# Substitutions in a minibinder against a Paenibacillus DUF3887 protein

The target is a DUF3887 domain-containing protein from Paenibacillus.

Target sequence: MYRRATLGALLSMMLLVSACTAKEEPRSEGTALGEQMDYSKSGANRTMNAYEESMVEAVNKNRFSLVEGLLDPDGPLYRQQESLVRRLSSKNIKEKLIRYQIMNIQKMNGNYKFYIIEKIGVYYPDGRVDMNEYEWIYTVTEDAGTGQTKVYSIERWV

Starting binder: QNIAYSDFDGYTLEELKELIEEAKKQFTPEEVANIDYILSDDDDVDFTEEEWKLLYAQTLFQVFSRSPSSQ

A model of the two together, with the target as the first chain:
Amino acid sequence: MYRRATLGALLSMMLLVSACTAKEEPRSEGTALGEQMDYSKSGANRTMNAYEESMVEAVNKNRFSLVEGLLDPDGPLYRQQESLVRRLSSKNIKEKLIRYQIMNIQKMNGNYKFYIIEKIGVYYPDGRVDMNEYEWIYTVTEDAGTGQTKVYSIERWV
Amino acid sequence: QNIAYSDFDGYTLEELKELIEEAKKQFTPEEVANIDYILSDDDDVDFTEEEWKLLYAQTLFQVFSRSPSSQ
Repeated sequence: MYRRATLGALLSMMLLVSACTAKEEPRSEGTALGEQMDYSKSGANRTMNAYEESMVEAVNKNRFSLVEGLLDPDGPLYRQQESLVRRLSSKNIKEKLIRYQIMNIQKMNGNYKFYIIEKIGVYYPDGRVDMNEYEWIYTVTEDAGTGQTKVYSIERWV
Repeated sequence: QNIAYSDFDGYTLEELKELIEEAKKQFTPEEVANIDYILSDDDDVDFTEEEWKLLYAQTLFQVFSRSPSSQ
């Protein structure tokens, strides 16, 4: 399958009205069933949930420090979100995390991949509201020496 | 396979602006107005060229990553 079905995200967005029915699975590279390698209790999972719960507040309060400690300073997402907080604040745009759902967690090459669906309300100062739903893959790194985990990058879940 | 922010690293700001204008053709007028508001240069905040590139790339990434189920 060489063609990516990402010909203009508009068409893909329209087609994704139905739930993610694909399959799911590369859920457990090297893992048995979930009870042995259930990443829901991992430090990476705690970091990912804290990021989801803190990022919108960081925007709304113009306080990147609320999420900065959860981001890997060597990763691309750190600067991207720092810039985003500053930009949305300067435009008086507010957000609301309506919901998020972690659909799958994989551990690959020492890093964790989180497949997440997010629904975010974006509130403009003139009263417009834009409801956006996103399908992301977040990479969470783990420091081999300390076990500390940080959100490193984000990519579109195709 | 997956689109990442780094997929836009090789683009100049002018190229990113062209990509944004092309992407806008696929959206409703209200969605375009939201994009235009976020990208407008009408406030006192002085972004560097690199910050503008990050903003345009992030906007493209979000636009291409939206799920159409938000109707």

All structures and outcomes here are predictions from a structural model, and none has been measured.

1. We begin with N2S/Y5L in the binder's N-terminal loop, where N2 hydrogen-bonds to target E155 and the V158 backbone, and Y5 rests on target Q80. The variant is expected to bind about as well as the starting design, which remains the running best. S2 keeps the E155 bond and L5 lies against target Q80 and I154, so the smaller residues probably do much the same job.

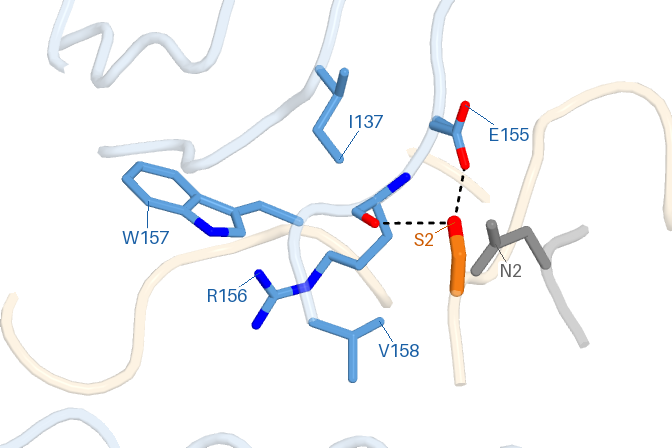
N2S, with the old side chain gray, the new one orange, and target residues including E155, R156 and V158 blue. The close-ups each come from a single predicted structure, whose polar contacts are dashed; some don't hold up in repeat predictions, and the text doesn't count them.

2. N2S/Y37F pairs the same serine with a change in helix 2, where Y37 bonds to the target's K91 backbone and contacts I93, Y124 and P125. Applied to the running best, the pair is predicted to be binding-neutral and is not kept. The pose shifts, but F37 retains those neighbors, suggesting that the ring matters more than its hydroxyl.

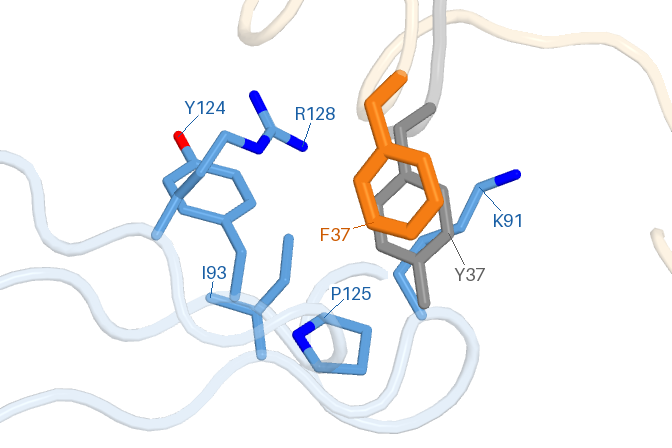
Y37F among target K91, I93, Y124 and P125.

3. D42Y/E50H replaces two binder acids: D42 forms a salt bridge with target K91, and E50 grazes target R79. Relative to the running best, the pair is predicted to disfavor complex formation strongly. The variant cannot be placed reliably, so lost attraction to this basic patch is only a plausible explanation.

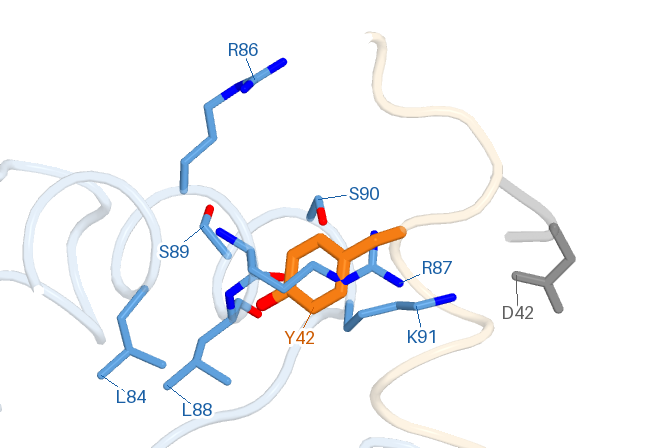
D42Y laid onto the earlier pose, near target R87, S90 and K91.

4. Q26E/F27Q alters the end of binder helix 1, where neither residue has a lasting target contact. Carrying it, the binder is expected to bind like the running best, and the pair is set aside. The pose moves, but both positions stay off the interface, which probably explains the tolerance.

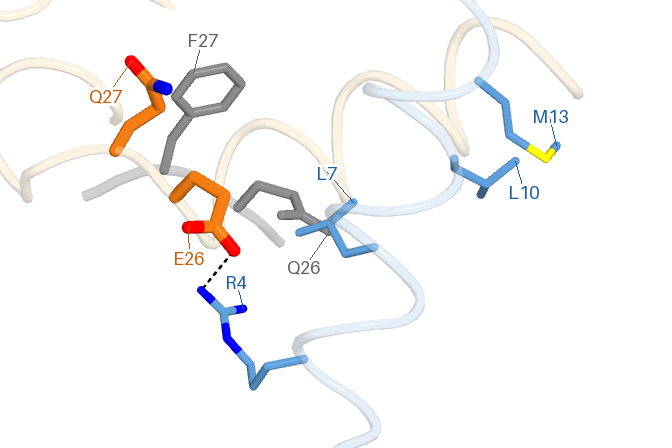
Q26E/F27Q with target R4, L7, L10 and M13.

5. Q58W changes a helix 3 glutamine that hydrogen-bonds to target Q81 and touches L84. With it, predicted binding improves greatly, making this the running best. W58 fits against target L77, Q80, Q81, L84 and I154, and binder Y5 gains hydrogen bonds to target Q80 and the I154 backbone. The broad indole probably fills a space between target helix and strand that glutamine leaves partly empty.

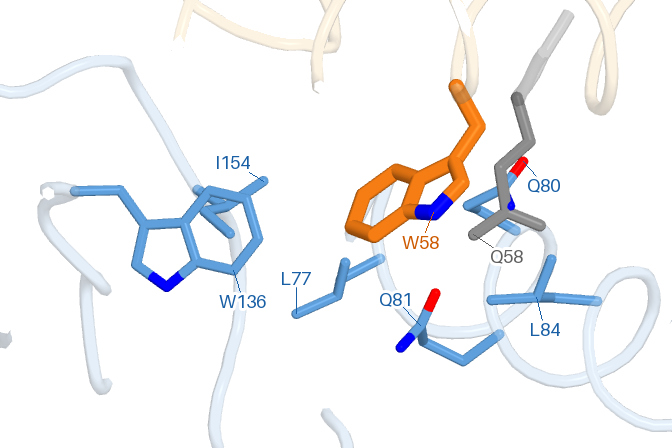
Q58W among target L77, Q80, Q81, L84 and I154.

6. N2E/Y5T/F47E changes binder residues that engage target E155, Q80 with I154, and R86 with R87, respectively. Owing to these substitutions, the modelled complex weakens. E47 forms a salt bridge with R87, but E2 loses the E155 bond and T5 only brushes I154. A loosened N-terminal loop may be responsible, though the loss of the F47 ring could also contribute.

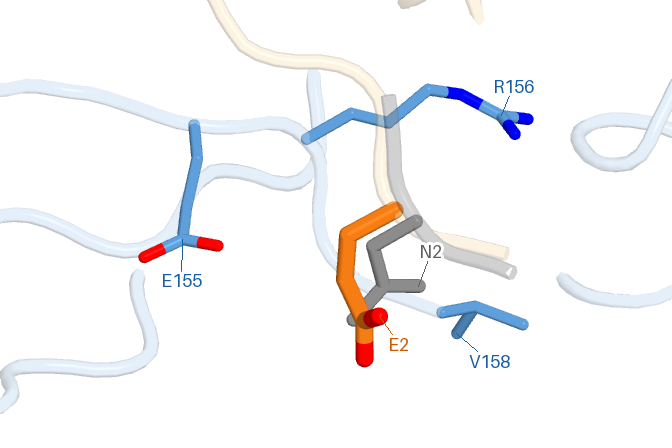
N2E near target E155, R156 and V158, with the old binder laid onto the new pose.

7. I3L/S67L affects both binder tails, where I3 and S67 pair backbone to backbone with target R156 and E133. The variant is predicted to bind more avidly than the running best and replaces it. Both pairings survive, while L3 leans on R156 and L67 on target E133 and E135. Added packing around those bonds may help, but neither leucine is tested alone.

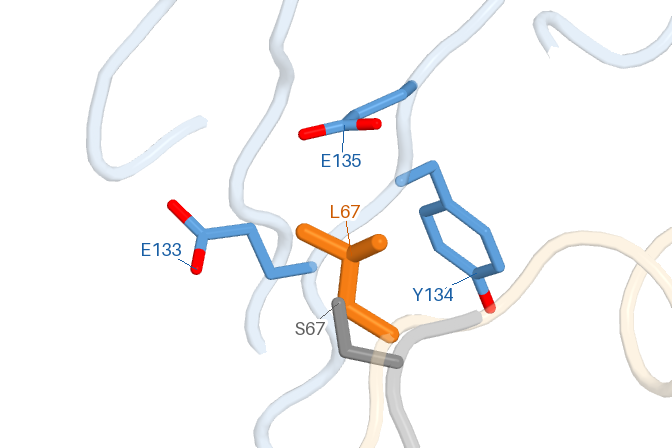
S67L beside target E133, Y134 and E135.

8. I38V/W58Y shrinks binder I38, which contacts target L88 and I93, and the tryptophan from step 5. Applied to the running best, it is predicted to disfavor binding strongly. V38 loses that packing, and Y58 retains only target Q80 and L84. Underfilling at position 58 would agree with step 5, although valine may share the cost.

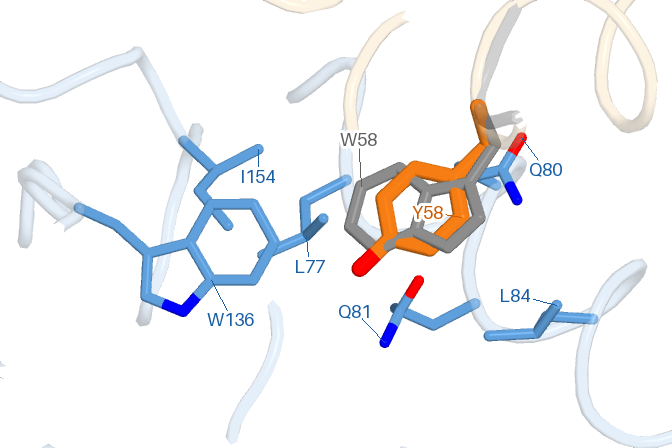
W58Y among target L77, Q80, Q81, L84 and I154.

9. I38F puts a ring in place of the same isoleucine, next to target L88 and I93. Relative to the running best, it seems to leave predicted complex formation unaffected, so isoleucine stays. F38 meets target L84, R87 and L88 but gives up I93, and binder W58 loses target Q81. The gains and losses may cancel.

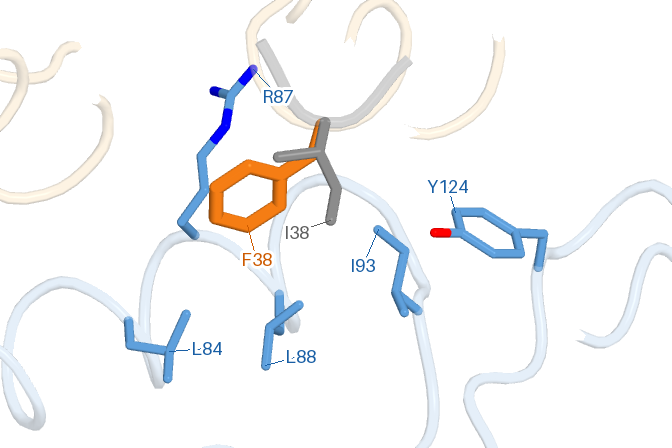
I38F with target L84, R87, L88 and I93.

10. In E18L/R66T, binder E18 scarcely reaches target L7, whereas R66 hydrogen-bonds to target N132 and lies on Y134. Carrying the pair, the binder is predicted to bind far worse than the running best. L18 finds no steady partner, T66 keeps only Y134, and binder L67 loses its backbone pairing with target E133. Disruption along this target strand is a likely cause, though R66T is not isolated.

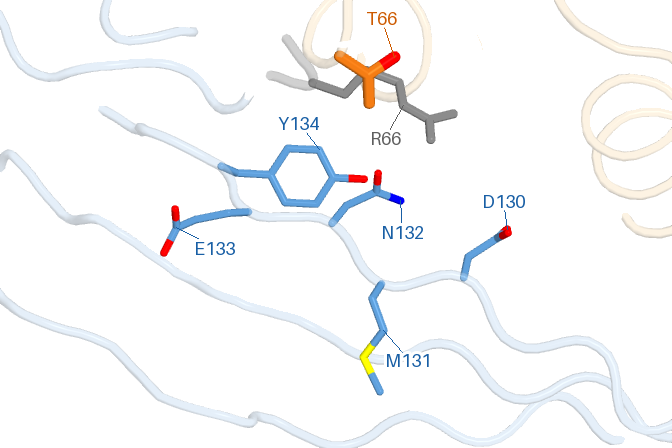
R66T beside target D130, N132, E133 and Y134.

11. E22Y replaces a helix 1 glutamate lying against target L11. With this substitution, computed binding weakens sharply. Y22 makes no stable target contact, and binder S6 loses target P76. The rigid ring perhaps cannot settle where the flexible glutamate does, but the contacts hardly explain so large a drop.

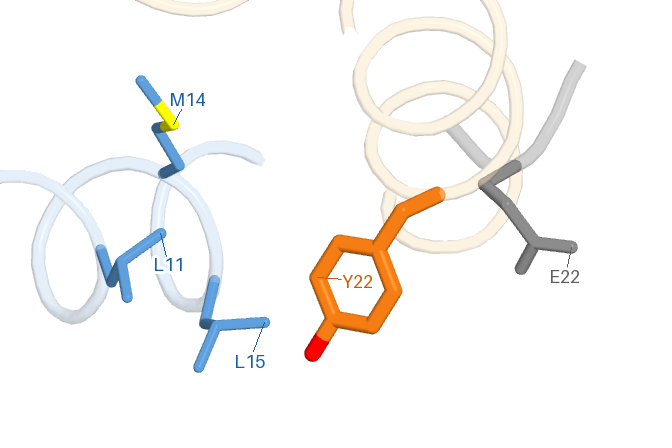
E22Y with target L11, M14 and L15.

12. N2E/V45Q changes binder N2, bonded to target E155, and V45, a loop residue touching target S90. Owing to the pair, the complex is expected to weaken. Q45 hydrogen-bonds to S90, but E2 disengages from the target. Repulsion between E2 and E155 would fit both this result and step 6.

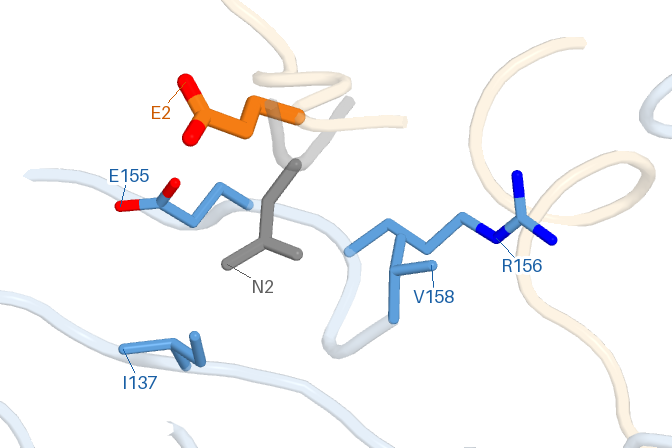
N2E with target E155, R156 and V158.

13. F27Q/L55I changes binder F27, still off the interface, and L55, which rests on target R87 from helix 3. The variant is expected to bind more avidly than the running best and is carried forward. Q27 has no steady partner and I55 stays on R87, while binder F47, L54 and S65 gain target S90, S83 and Y134, respectively. Helix 3 may seat better, but the contacts do not show which substitution is responsible.

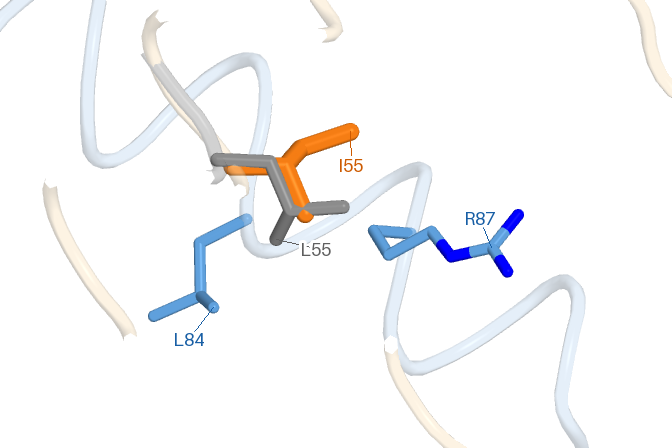
L55I beside target L84 and R87.

14. E15I/E30V removes glutamates from binder helices 1 and 2 that only skim the target, E15 at R4 and L7, and E30 at R128 and V129. Applied to the running best, the pair is predicted to disfavor binding severely. No dependable pose emerges. Both acids lie near target arginines, so longer-range attraction may matter more than their slight contacts suggest.

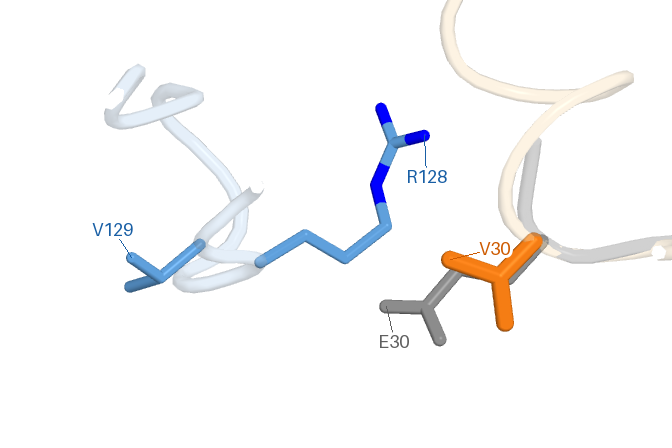
E30V laid onto the earlier pose, near target R128 and V129.

15. In N2Q/A23I/Q62W, binder N2 bonds to target E155, A23 grazes target M14, and Q62 touches target Y134. Relative to the running best, the set seems to disfavor complex formation in the model. I23 now sits on M14 and W62 adds target W136, but Q2 loses E155, and binder N34 and I38 lose target D130 and I93. These losses apparently outweigh the added packing.

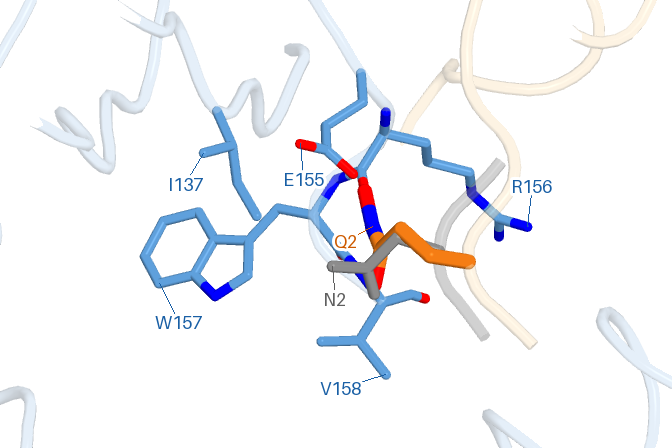
N2Q with target E155, R156 and V158.

16. Y5R/F64L/S69K changes binder Y5, bonded to target Q80 and I154; F64, lying on target L10 and M14; and S69, which has no steady partner. Carrying these, the binder is predicted to bind better than the running best and succeeds it. R5 preserves the hydrogen bonds, L64 keeps M14, and K69 gains a salt bridge to target D130 and a hydrogen bond to N132. That new tether is a plausible reason, though it is not tested separately.

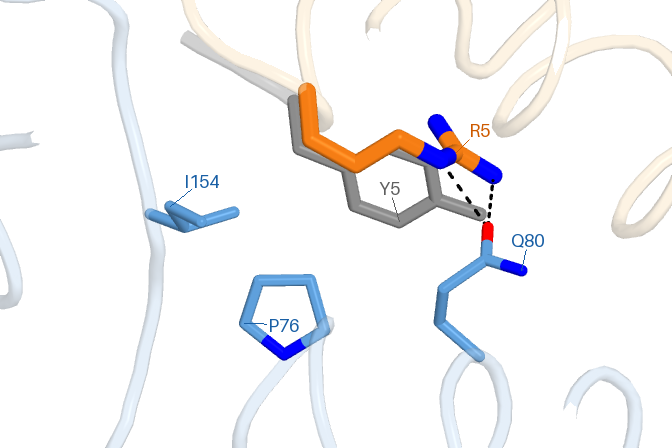
Y5R beside target P76, Q80 and I154.

17. E51D shortens a helix 3 acid that forms a salt bridge with target R86. With it, predicted binding holds steady, and glutamate is retained. D51 makes the same bridge, suggesting that charge matters more here than reach.

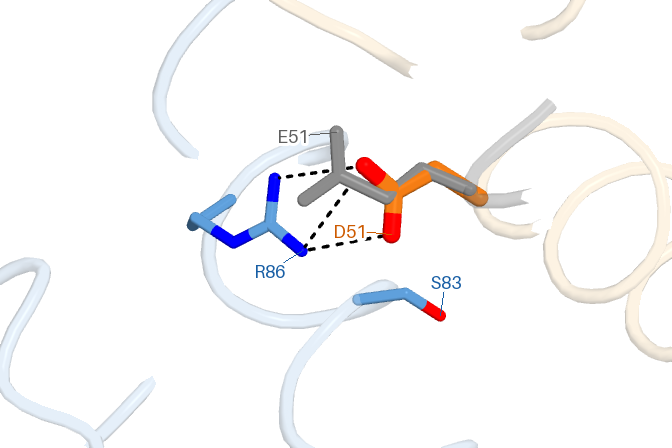
E51D with target S83 and R86.

The best design overall comes from step 16. It carries I3L/Y5R/F27Q/L55I/Q58W/F64L/S67L/S69K and is predicted to bind far better than the start.

Final binder: QNLARSDFDGYTLEELKELIEEAKKQQTPEEVANIDYILSDDDDVDFTEEEWKLIYAWTLFQVLSRLPKSQ

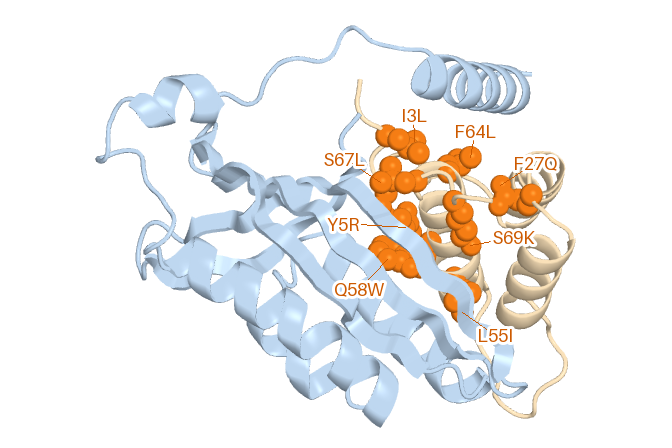
The final complex, with the target pale blue, the binder pale orange and the side chains that differ from the start as orange spheres.

The predictions most clearly favor tryptophan at binder position 58, spanning the target's L77–L84 helical face and I154. Nearby, they accept tyrosine or phenylalanine at binder position 37 and isoleucine or phenylalanine at 38, and they favor I55 together with Q27. Binder acids at 42 and 51 complement target K91 and R86, with either length serving at 51.

Along the target's strands, the favored designs preserve backbone pairing through binder positions 3, 5 and 67, with leucines at 3 and 67 and tyrosine or arginine at 5. They keep a short, neutral hydrogen-bonding residue at 2 for target E155, and basic residues at 66 and 69 facing target D130.

The predictions argue against tyrosine at binder position 22. From combined substitutions only, they also discourage glutamate or glutamine at 2, shrinking 38 and 58, threonine at 66, and stripping away acids near the target's basic residues, even those that seem peripheral.